A nanobody against a Nocardioides response regulator: design notes

One aspartate stands out in the patch under study, because it is the only acidic side chain there. Around it lie mostly greasy residues, with a few polar ones and a histidine. The target is a response regulator transcription factor from Nocardioides, and the chain modelled may be only one domain of it. The binder is a nanobody, numbered sequentially along the chain shown, not by an antibody scheme. Every structure here is a model, and every effect on binding is a prediction computed from such models, not a measurement.

Target sequence: MTCTRVTSIQSRRPPHPGNLTDREHQVVALIARGCSNHEIAGQLYLSINSVKTYIRSAYRKIGVTRRTQAVIWAIAHDVNENGADQATG
Starting nanobody: QVQLQESGGGLVQAGGSLRLSCAASGTSDSINAAGWYRQAPGKERELVAGINSRDRAIYADSVKSRFTISRDNAKNTVYLQMNSLKPEDTAVYYCAAVFDKYSKREYWGQGTQVTVSS

Here is the predicted structure of the unmutated complex.
Amino acid sequence: MTCTRVTSIQSRRPPHPGNLTDREHQVVALIARGCSNHEIAGQLYLSINSVKTYIRSAYRKIGVTRRTQAVIWAIAHDVNENGADQATG
Amino acid sequence: QVQLQESGGGLVQAGGSLRLSCAASGTSDSINAAGWYRQAPGKERELVAGINSRDRAIYADSVKSRFTISRDNAKNTVYLQMNSLKPEDTAVYYCAAVFDKYSKREYWGQGTQVTVSS
């Protein structure tokens, strides 16, 4: 078995930087990796419109208006690339 | 005032190497996070590599294993070692940095041209 068992207490983890939801954090991590909105939609199994909504919400929370600003923010805050909620030091 | 100055660009044959430098001046604050971006003619600016104050680095898939980002805190400088260069790496390379984890003010260098001939 290669799947990791999902814990029932994910909501008790420390909040993501910028108070991002799990989904917003995943989207910002992929943005930092250079993924387009279309690629993000494909990787997360979301519609393009949902991705745009998450982006808008995330940008408001972290106080940026451009994609390049979001990337630097993600680098500064150790926003993970894998979208699987991995917290690494 | 804070300024970022890129250097190390130039003309190089395919398969060659270059090392870019991005030196911060005008501040006593250390670089908290930095990124190297590139922009080829007619294309959008794209992230190449980024690094933070814990030396955690990320790379665009197109440059992974060929490029290495690093920093020297004592010199307040970020580097991009570019190996196995390809003509498609030809672009103006820009450094961007923030000096506080929570700052929304990012600083940009003027850019340095990298041209890889086949």
């Amino acid at each position: 078995m290669t799947c990791t068992r999902v814990t029932s207490i994910q909501s008790r983890r420390p909040p993501h930087p910028g108070n991002l939801t799990d989904r917003e954090h995943q989207v910002v991590a992929l943005i930092a990796r250079g993924c387009s909105n279309h690629e993000i939609a494909g990787q997360l199994y979301l519609s393009i419109n949902s991705v745009k909504t998450y982006i808008r919400s995330a940008y408001r929370k972290i106080g940026v208006t451009r994609r390049t600003q979001a990337v630097i923010w993600a680098i500064a805050h150790d926003v993970n690339e894998n979208g699987a909620d991995q917290a690494t030091g | 005032q804070v300024q970022l100055q890129e250097s190390g660009g130039g003309l190089v044959q395919a398969g060659g190497s270059l090392r870019l430098s991005c030196a911060a001046s005008g501040t006593s604050d250390s670089i908290n996070a930095a990124g190297w971006y590139r922009q080829a003619p007619g294309k959008e600016r794209e992230l190449v590599a980024g690094i933070n104050s814990r030396d955690r680095a990320i790379y665009a898939d197109s440059v992974k294993s060929r490029f290495t980002i690093s920093r020297d805190n004592a010199k307040n400088t970020v580097y991009l070692q570019m190996n196995s260069l390809k003509p498609e790496d030809t672009a103006v390379y820009y450094c961007a940095a923030v000096f506080d984890k929570y700052s929304k003010r990012e600083y940009w260098g003027q850019g340095t041209q990298v041209t890889v001939s086949s």

The aspartate is target Asp78. In the starting model, the binder's second loop, CDR2, reaches it with two side chains: Asn52 by a hydrogen bond and Arg54 by a salt bridge. Asn52 also hydrogen-bonds to the backbone of target Ile75. Binder Ala33, Leu47 and Ile58 rest against Ile75 as well, so this isoleucine is the greasy centre of the contact. In CDR3, Val98 covers target Ile72, while Glu106 pairs with target Arg66 and hydrogen-bonds to Gln69. Each variant below is built on the current lead and replaces it only if it is predicted to bind better; otherwise its changes are dropped.

The first variant carries A33P, in CDR1, and predicted affinity decreases sharply. Ala33 sits against target Ile75 and Ala76. With proline in its place, the model no longer settles on a binding arrangement it can trust. A likely reason is that the larger, more rigid residue does not suit a spot filled by a small one.

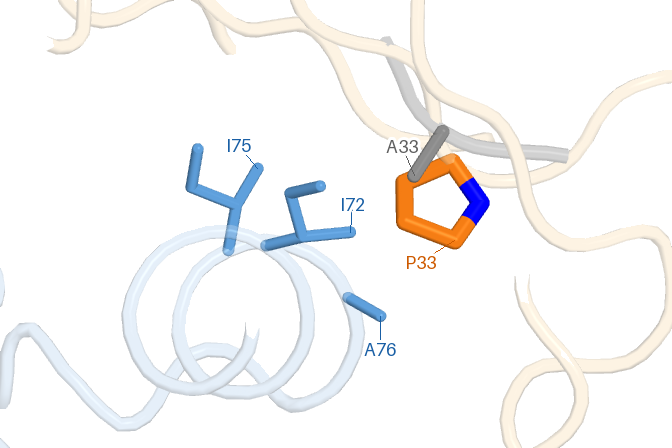
Close-up of A33P near target Ile72, Ile75 and Ala76, with the old side chain in gray, the new one in orange and the target's residues in blue. These views use one predicted model apiece and draw its polar contacts as dashes; some don't hold up in repeat predictions, and the text doesn't count them.

The next variant pairs A33P with a neighbouring CDR1 change, N32Y. It too shows a large predicted loss. Asn32 only grazes target Ala76 in the lead, and the model gives no dependable placement for Tyr32 or Pro33. Since A33P does as badly by itself, this result says little about the tyrosine.

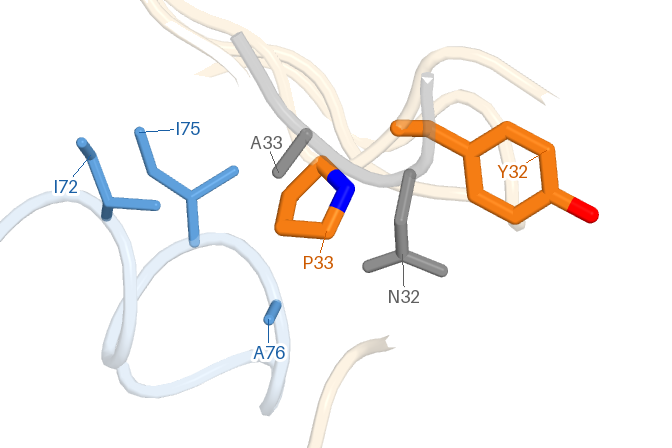
Close-up of A33P and N32Y near target Ile72, Ile75 and Ala76.

Two CDR2 changes come together next, D55M and R56H, and the modelled interaction gets stronger. Arg56 had only grazed Asp78, Asn80 and Thr88 of the target; His56 now hydrogen-bonds to Asp78 and lies against it. Position 55 has no steady contact before or after. Elsewhere the lead gains a hydrogen bond from the backbone of Lys104 to target Gln69, but Tyr37 loses its contacts with Thr68, and the backbone of Lys101 loses its hydrogen bond to His77. The new polar contact with Asp78 probably helps, though the pair was not separated. Both changes are carried forward.

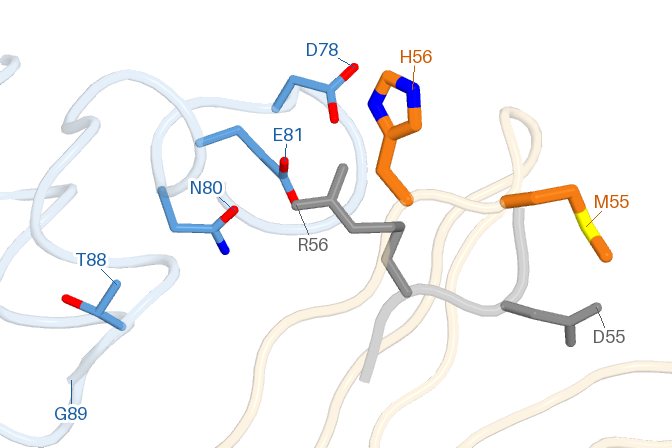
Close-up of R56H and D55M near target Asp78, Asn80, Glu81, Thr88 and Gly89.

On this new lead, N52G in CDR2 is combined with K101S in CDR3, and the result is a large predicted loss. Asn52 holds the Ile75 backbone and Asp78 by hydrogen bonds and also touches Ala76; Lys101 lies against target His77. Neither replacement is placed with confidence. Glycine has no side chain with which to make the asparagine's bonds, which may account for much of the damage, but the serine could contribute too.

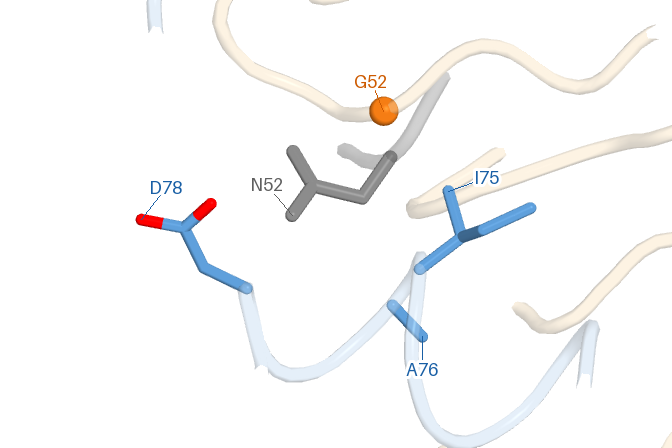
Close-up of N52G near target Ile75, Ala76 and Asp78.

I51F follows, also in CDR2, and the modelled interaction becomes far weaker. Ile51 makes only a marginal contact with target Ile75, so a large effect is not obvious from the contacts. With phenylalanine there, the model loses any reliable arrangement. Perhaps the bulkier ring does not fit where isoleucine sits.

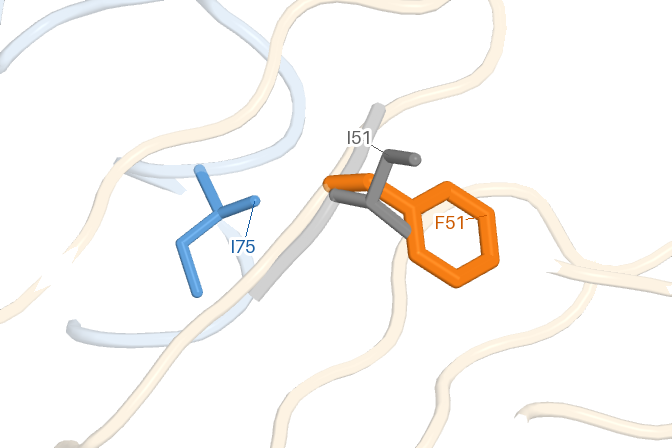
Close-up of I51F near target Ile75.

At position 33 again, A33I is tried alone. Predicted affinity decreases by a wide margin. Ala33 now touches only Ala76 of the target, and isoleucine, although just as greasy, leaves the model without a trustworthy pose. Proline and isoleucine are both larger than alanine, so size seems a better explanation than polarity.

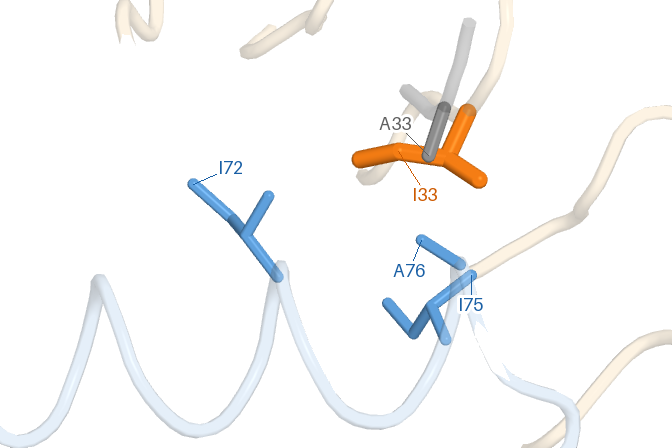
Close-up of A33I near target Ile72, Ile75 and Ala76.

H56N and Y102F are then made together, one in CDR2 and one in CDR3, and predicted affinity is essentially unchanged. Asn56 keeps both the hydrogen bond to Asp78 and the contact against it, as His56 does. Phe102 grazes target His77 just as Tyr102 did, and Glu106 picks up a contact with Ile72. Position 56 may therefore accept either of these polar side chains, provided it still reaches the aspartate. With no predicted gain, the lead keeps His56 and Tyr102.

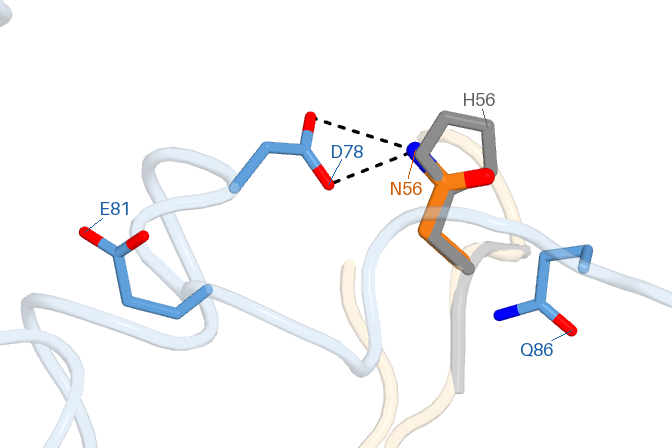
Close-up of H56N near target Asp78, Glu81 and Gln86.

The following variant makes two CDR3 changes, Y102D and E106Y, and brings a predicted gain. Glu106 had by now only a slight contact with target Thr68 and Gln69. Tyr106 instead covers Val64, Gln69 and Ile72, a mostly greasy surface that suits an aromatic ring. Asp102 gives up the faint touch on His77 and makes no steady contact of its own. Tyr37 regains its hydrogen bond to the backbone of Thr68, and Ala96 now meets Ile72. In exchange, the binder loses the salt bridge from Asp61 to target Arg33 and the contacts of Lys101 with His77 and Lys104 with Gly63. The tyrosine looks like the more useful partner, but the two were never tested apart. Both stay in the lead.

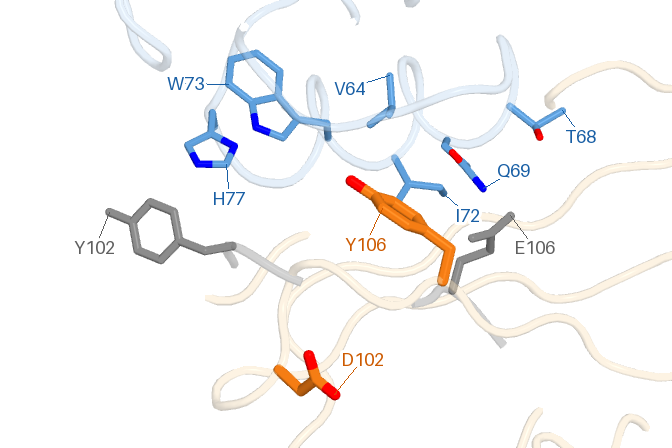
Close-up of E106Y and Y102D near target Val64, Thr68, Gln69, Ile72, Trp73 and His77.

I51K revisits the CDR2 isoleucine, and the modelled interaction gets much weaker. Here the model does place the complex, and Lys51 still just brushes Ile75. The damage appears around it: Leu47 loses Ile75, Asn52 loses Ala76, and His56 loses its hydrogen bond to Asp78, while Ala33 gains a contact with Ile75. A charged side chain is probably a poor substitute for a greasy one here.

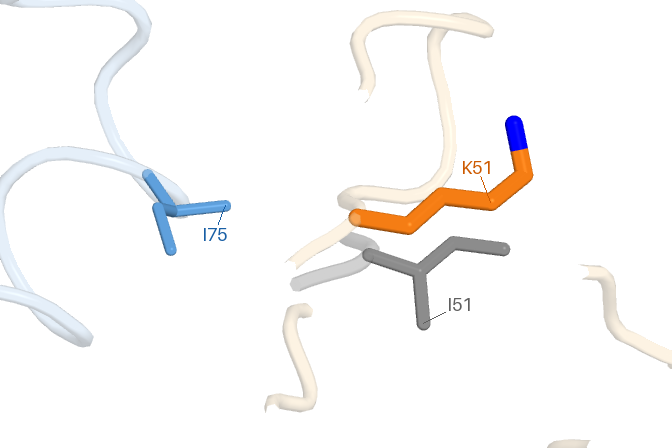
Close-up of I51K near target Ile75.

A34N in CDR1 and I58F in CDR2 are combined in the next variant, which suffers a large predicted loss. Ala34 only skims target Ile72 and Ile75, and Asn34 skims Ile75 alone. Phe58 still lies on Ile75 but trades Asn80 for Glu81, and Ala96 loses its contact with Ile72. These shifts look modest beside so large a drop, and the pair does not show which change is responsible.

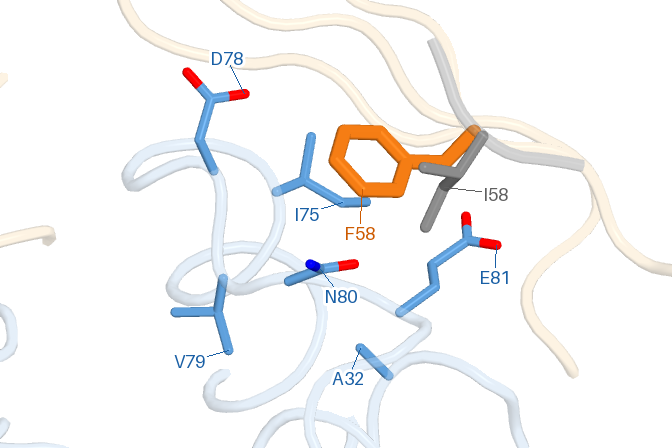
Close-up of I58F near target Ala32, Ile75, Asp78, Val79, Asn80 and Glu81.

I51F returns, this time with N52V beside it, and predicted affinity again decreases greatly. No reliable pose emerges. Valine cannot make the hydrogen bonds that Asn52 gives to Asp78 and the Ile75 backbone, but I51F was already very harmful alone, so the share due to valine remains unknown.

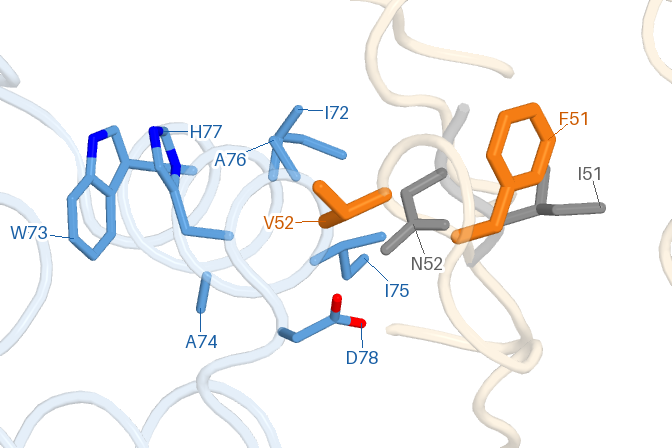
Close-up of N52V and I51F, with the variant laid onto the earlier design's pose, near target Ile72, Trp73, Ala74, Ile75, Ala76, His77 and Asp78.

I51F is next paired with Y106V in CDR3; the outcome is another large predicted loss. Tyr106 spans Val64, Gln69 and Ile72 in the lead, and the model cannot place its replacement with confidence. Valine is smaller and would be expected to cover less of that surface. Even so, I51F clouds the comparison once more.

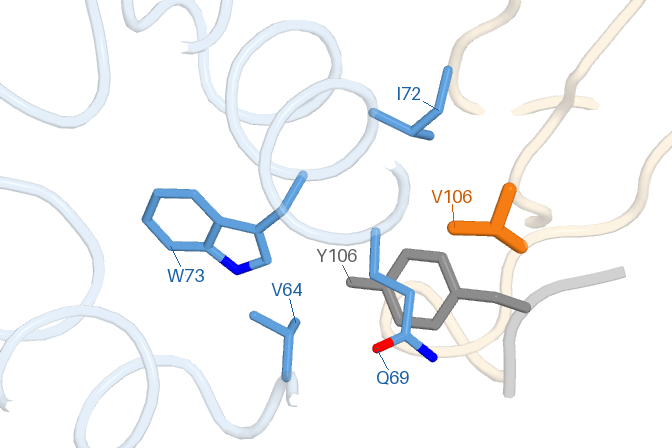
Close-up of Y106V near target Val64, Gln69, Ile72 and Trp73.

A34P in CDR1 and V98K in CDR3 make up the next variant, and the modelled interaction gets far weaker. Pro34 loses the slight contacts of Ala34, whereas Lys98 still lies on target Ile72 as Val98 did. The whole pose shifts: Tyr37 loses its hydrogen bond to the Thr68 backbone, Asn52 loses Ala76 and Ala96 loses Ile72, while Ala33 gains Ile75. A charged lysine is not an obvious match for Ile72, but the proline could equally be behind the shift.

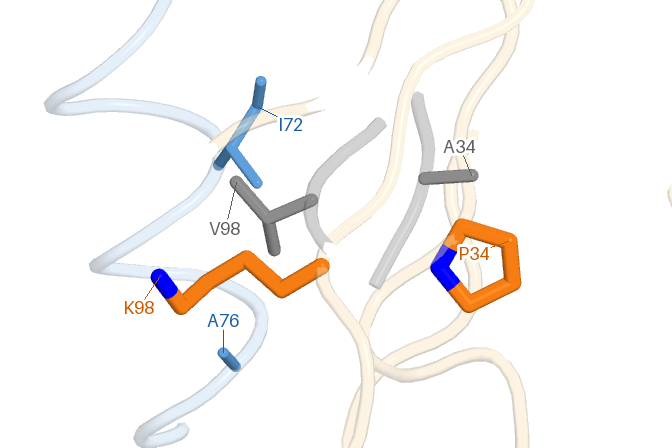
Close-up of V98K and A34P near target Ile72 and Ala76.

A33G and N52F are then introduced together, with a severe predicted loss. Neither new residue has a dependable position. Phenylalanine cannot replace the side-chain hydrogen bonds of Asn52, which is a plausible cause. Glycine at 33 is smaller than alanine, not larger, but its own effect is hidden by the second change.

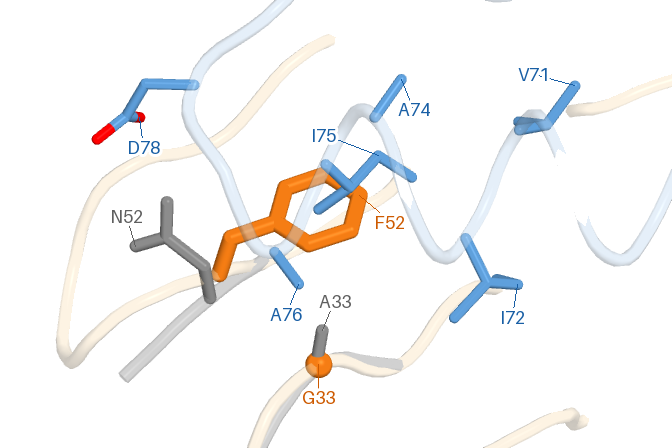
Close-up of N52F and A33G, with the variant laid onto the earlier design's pose, near target Val71, Ile72, Ala74, Ile75, Ala76 and Asp78.

A96H changes a single CDR3 residue, and predicted affinity increases. Ala96 had touched only target Ile72. His96 keeps that contact, lies against Thr68 as well and hydrogen-bonds to it; Tyr37 gives up its contact with Ile72. The larger, polar side chain probably helps by engaging both the threonine and the isoleucine. Because the change stands alone, the gain can be assigned to it, and His96 joins the lead.

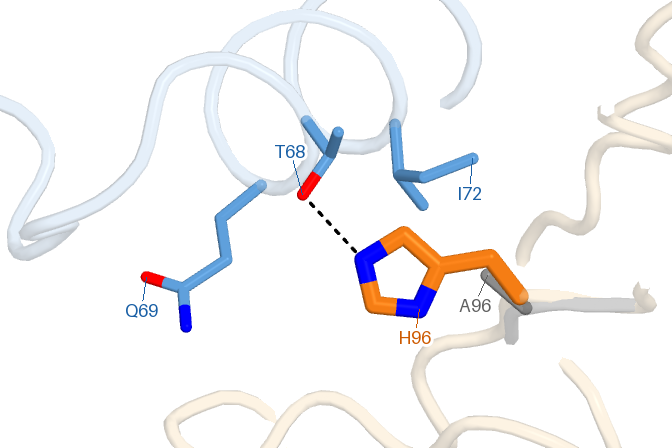
Close-up of A96H near target Thr68, Gln69 and Ile72.

R54F in CDR2 and Y106R in CDR3 are tried together, and the modelled interaction weakens drastically. Arg54 forms a salt bridge with Asp78 and hydrogen-bonds to the backbone of Ala76; phenylalanine has no charge with which to replace that salt bridge. Arg106 puts a charge where Tyr106 had covered Val64, Gln69 and Ile72. Either could be costly, and the model finds no confident arrangement from which to judge them.

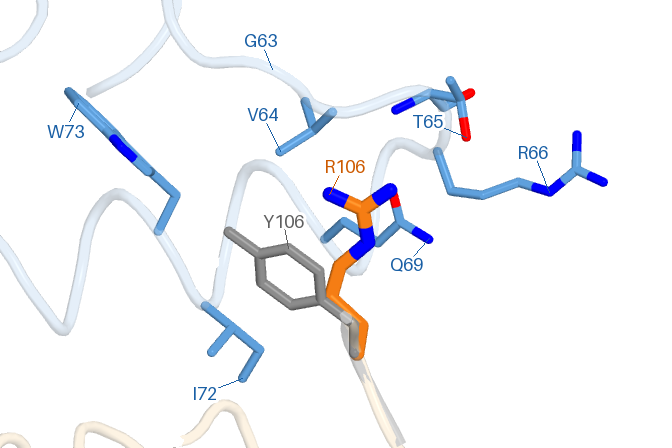
Close-up of Y106R, with the variant laid onto the earlier design's pose, near target Gly63, Val64, Thr65, Arg66, Gln69, Ile72 and Trp73.

I58A shortens a CDR2 side chain, and there is a plain predicted loss, though not a drastic one. Ile58 lies on target Ile75, and Ala58 makes no steady contact. The smaller side chain probably leaves part of the greasy centre uncovered. Ile58 stays.

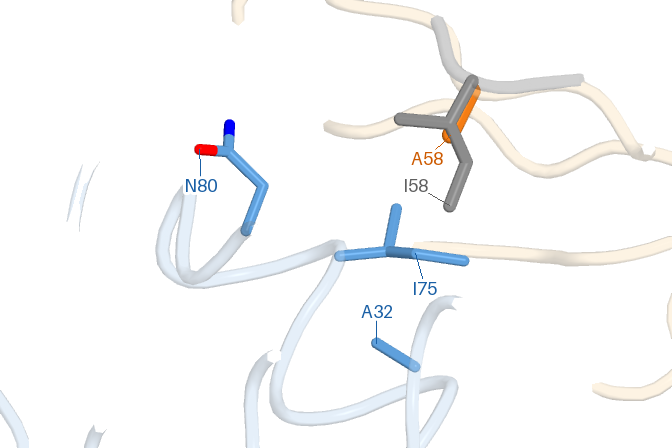
Close-up of I58A near target Ala32, Ile75 and Asn80.

The best design overall is therefore the lead that gained A96H. It carries D55M, R56H, A96H, Y102D and E106Y, and its predicted improvement over the starting nanobody is large.

Final nanobody: QVQLQESGGGLVQAGGSLRLSCAASGTSDSINAAGWYRQAPGKERELVAGINSRMHAIYADSVKSRFTISRDNAKNTVYLQMNSLKPEDTAVYYCHAVFDKDSKRYYWGQGTQVTVSS

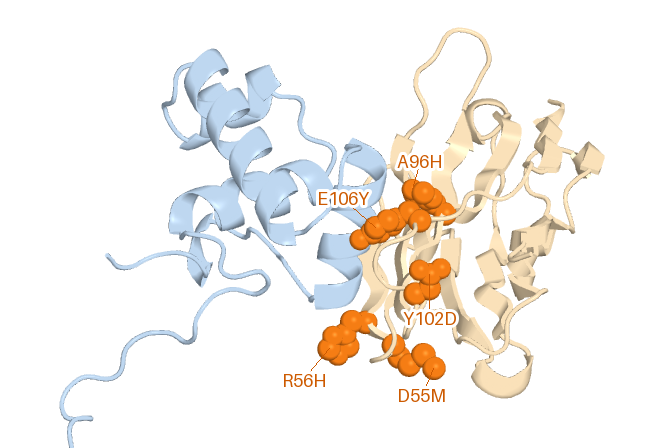
The whole final complex, with the target in pale blue, the binder in pale orange and the side chains that differ from the start shown as orange spheres.

What the predictions favor is a binder that grips Asp78 with polar and positive side chains while covering the greasy residues beside it. Arg54 supplies the charge, Asn52 bonds to both Asp78 and the Ile75 backbone, and position 56 does well with histidine or, about equally, asparagine. Replacing Asn52 with glycine, valine or phenylalanine always went with a large loss, though never as the only change; the same caution applies to losing Arg54. Around Ile75, the predictions favor isoleucine at 58 over alanine, and isoleucine at 51 over phenylalanine or lysine. Position 33 calls for a small residue: alanine is preferred to proline and isoleucine, while glycine was not tested alone. In CDR3, histidine at 96 suits Thr68 and Ile72, and an aromatic tyrosine at 106 appears to suit Val64, Gln69 and Ile72, though its benefit was never isolated. Val98 also covers Ile72 and is best kept for now, since its only replacement came with a second change. The clearest things to avoid are bulk at 33, phenylalanine or a charge at 51, and a side chain at 58 too short to reach Ile75.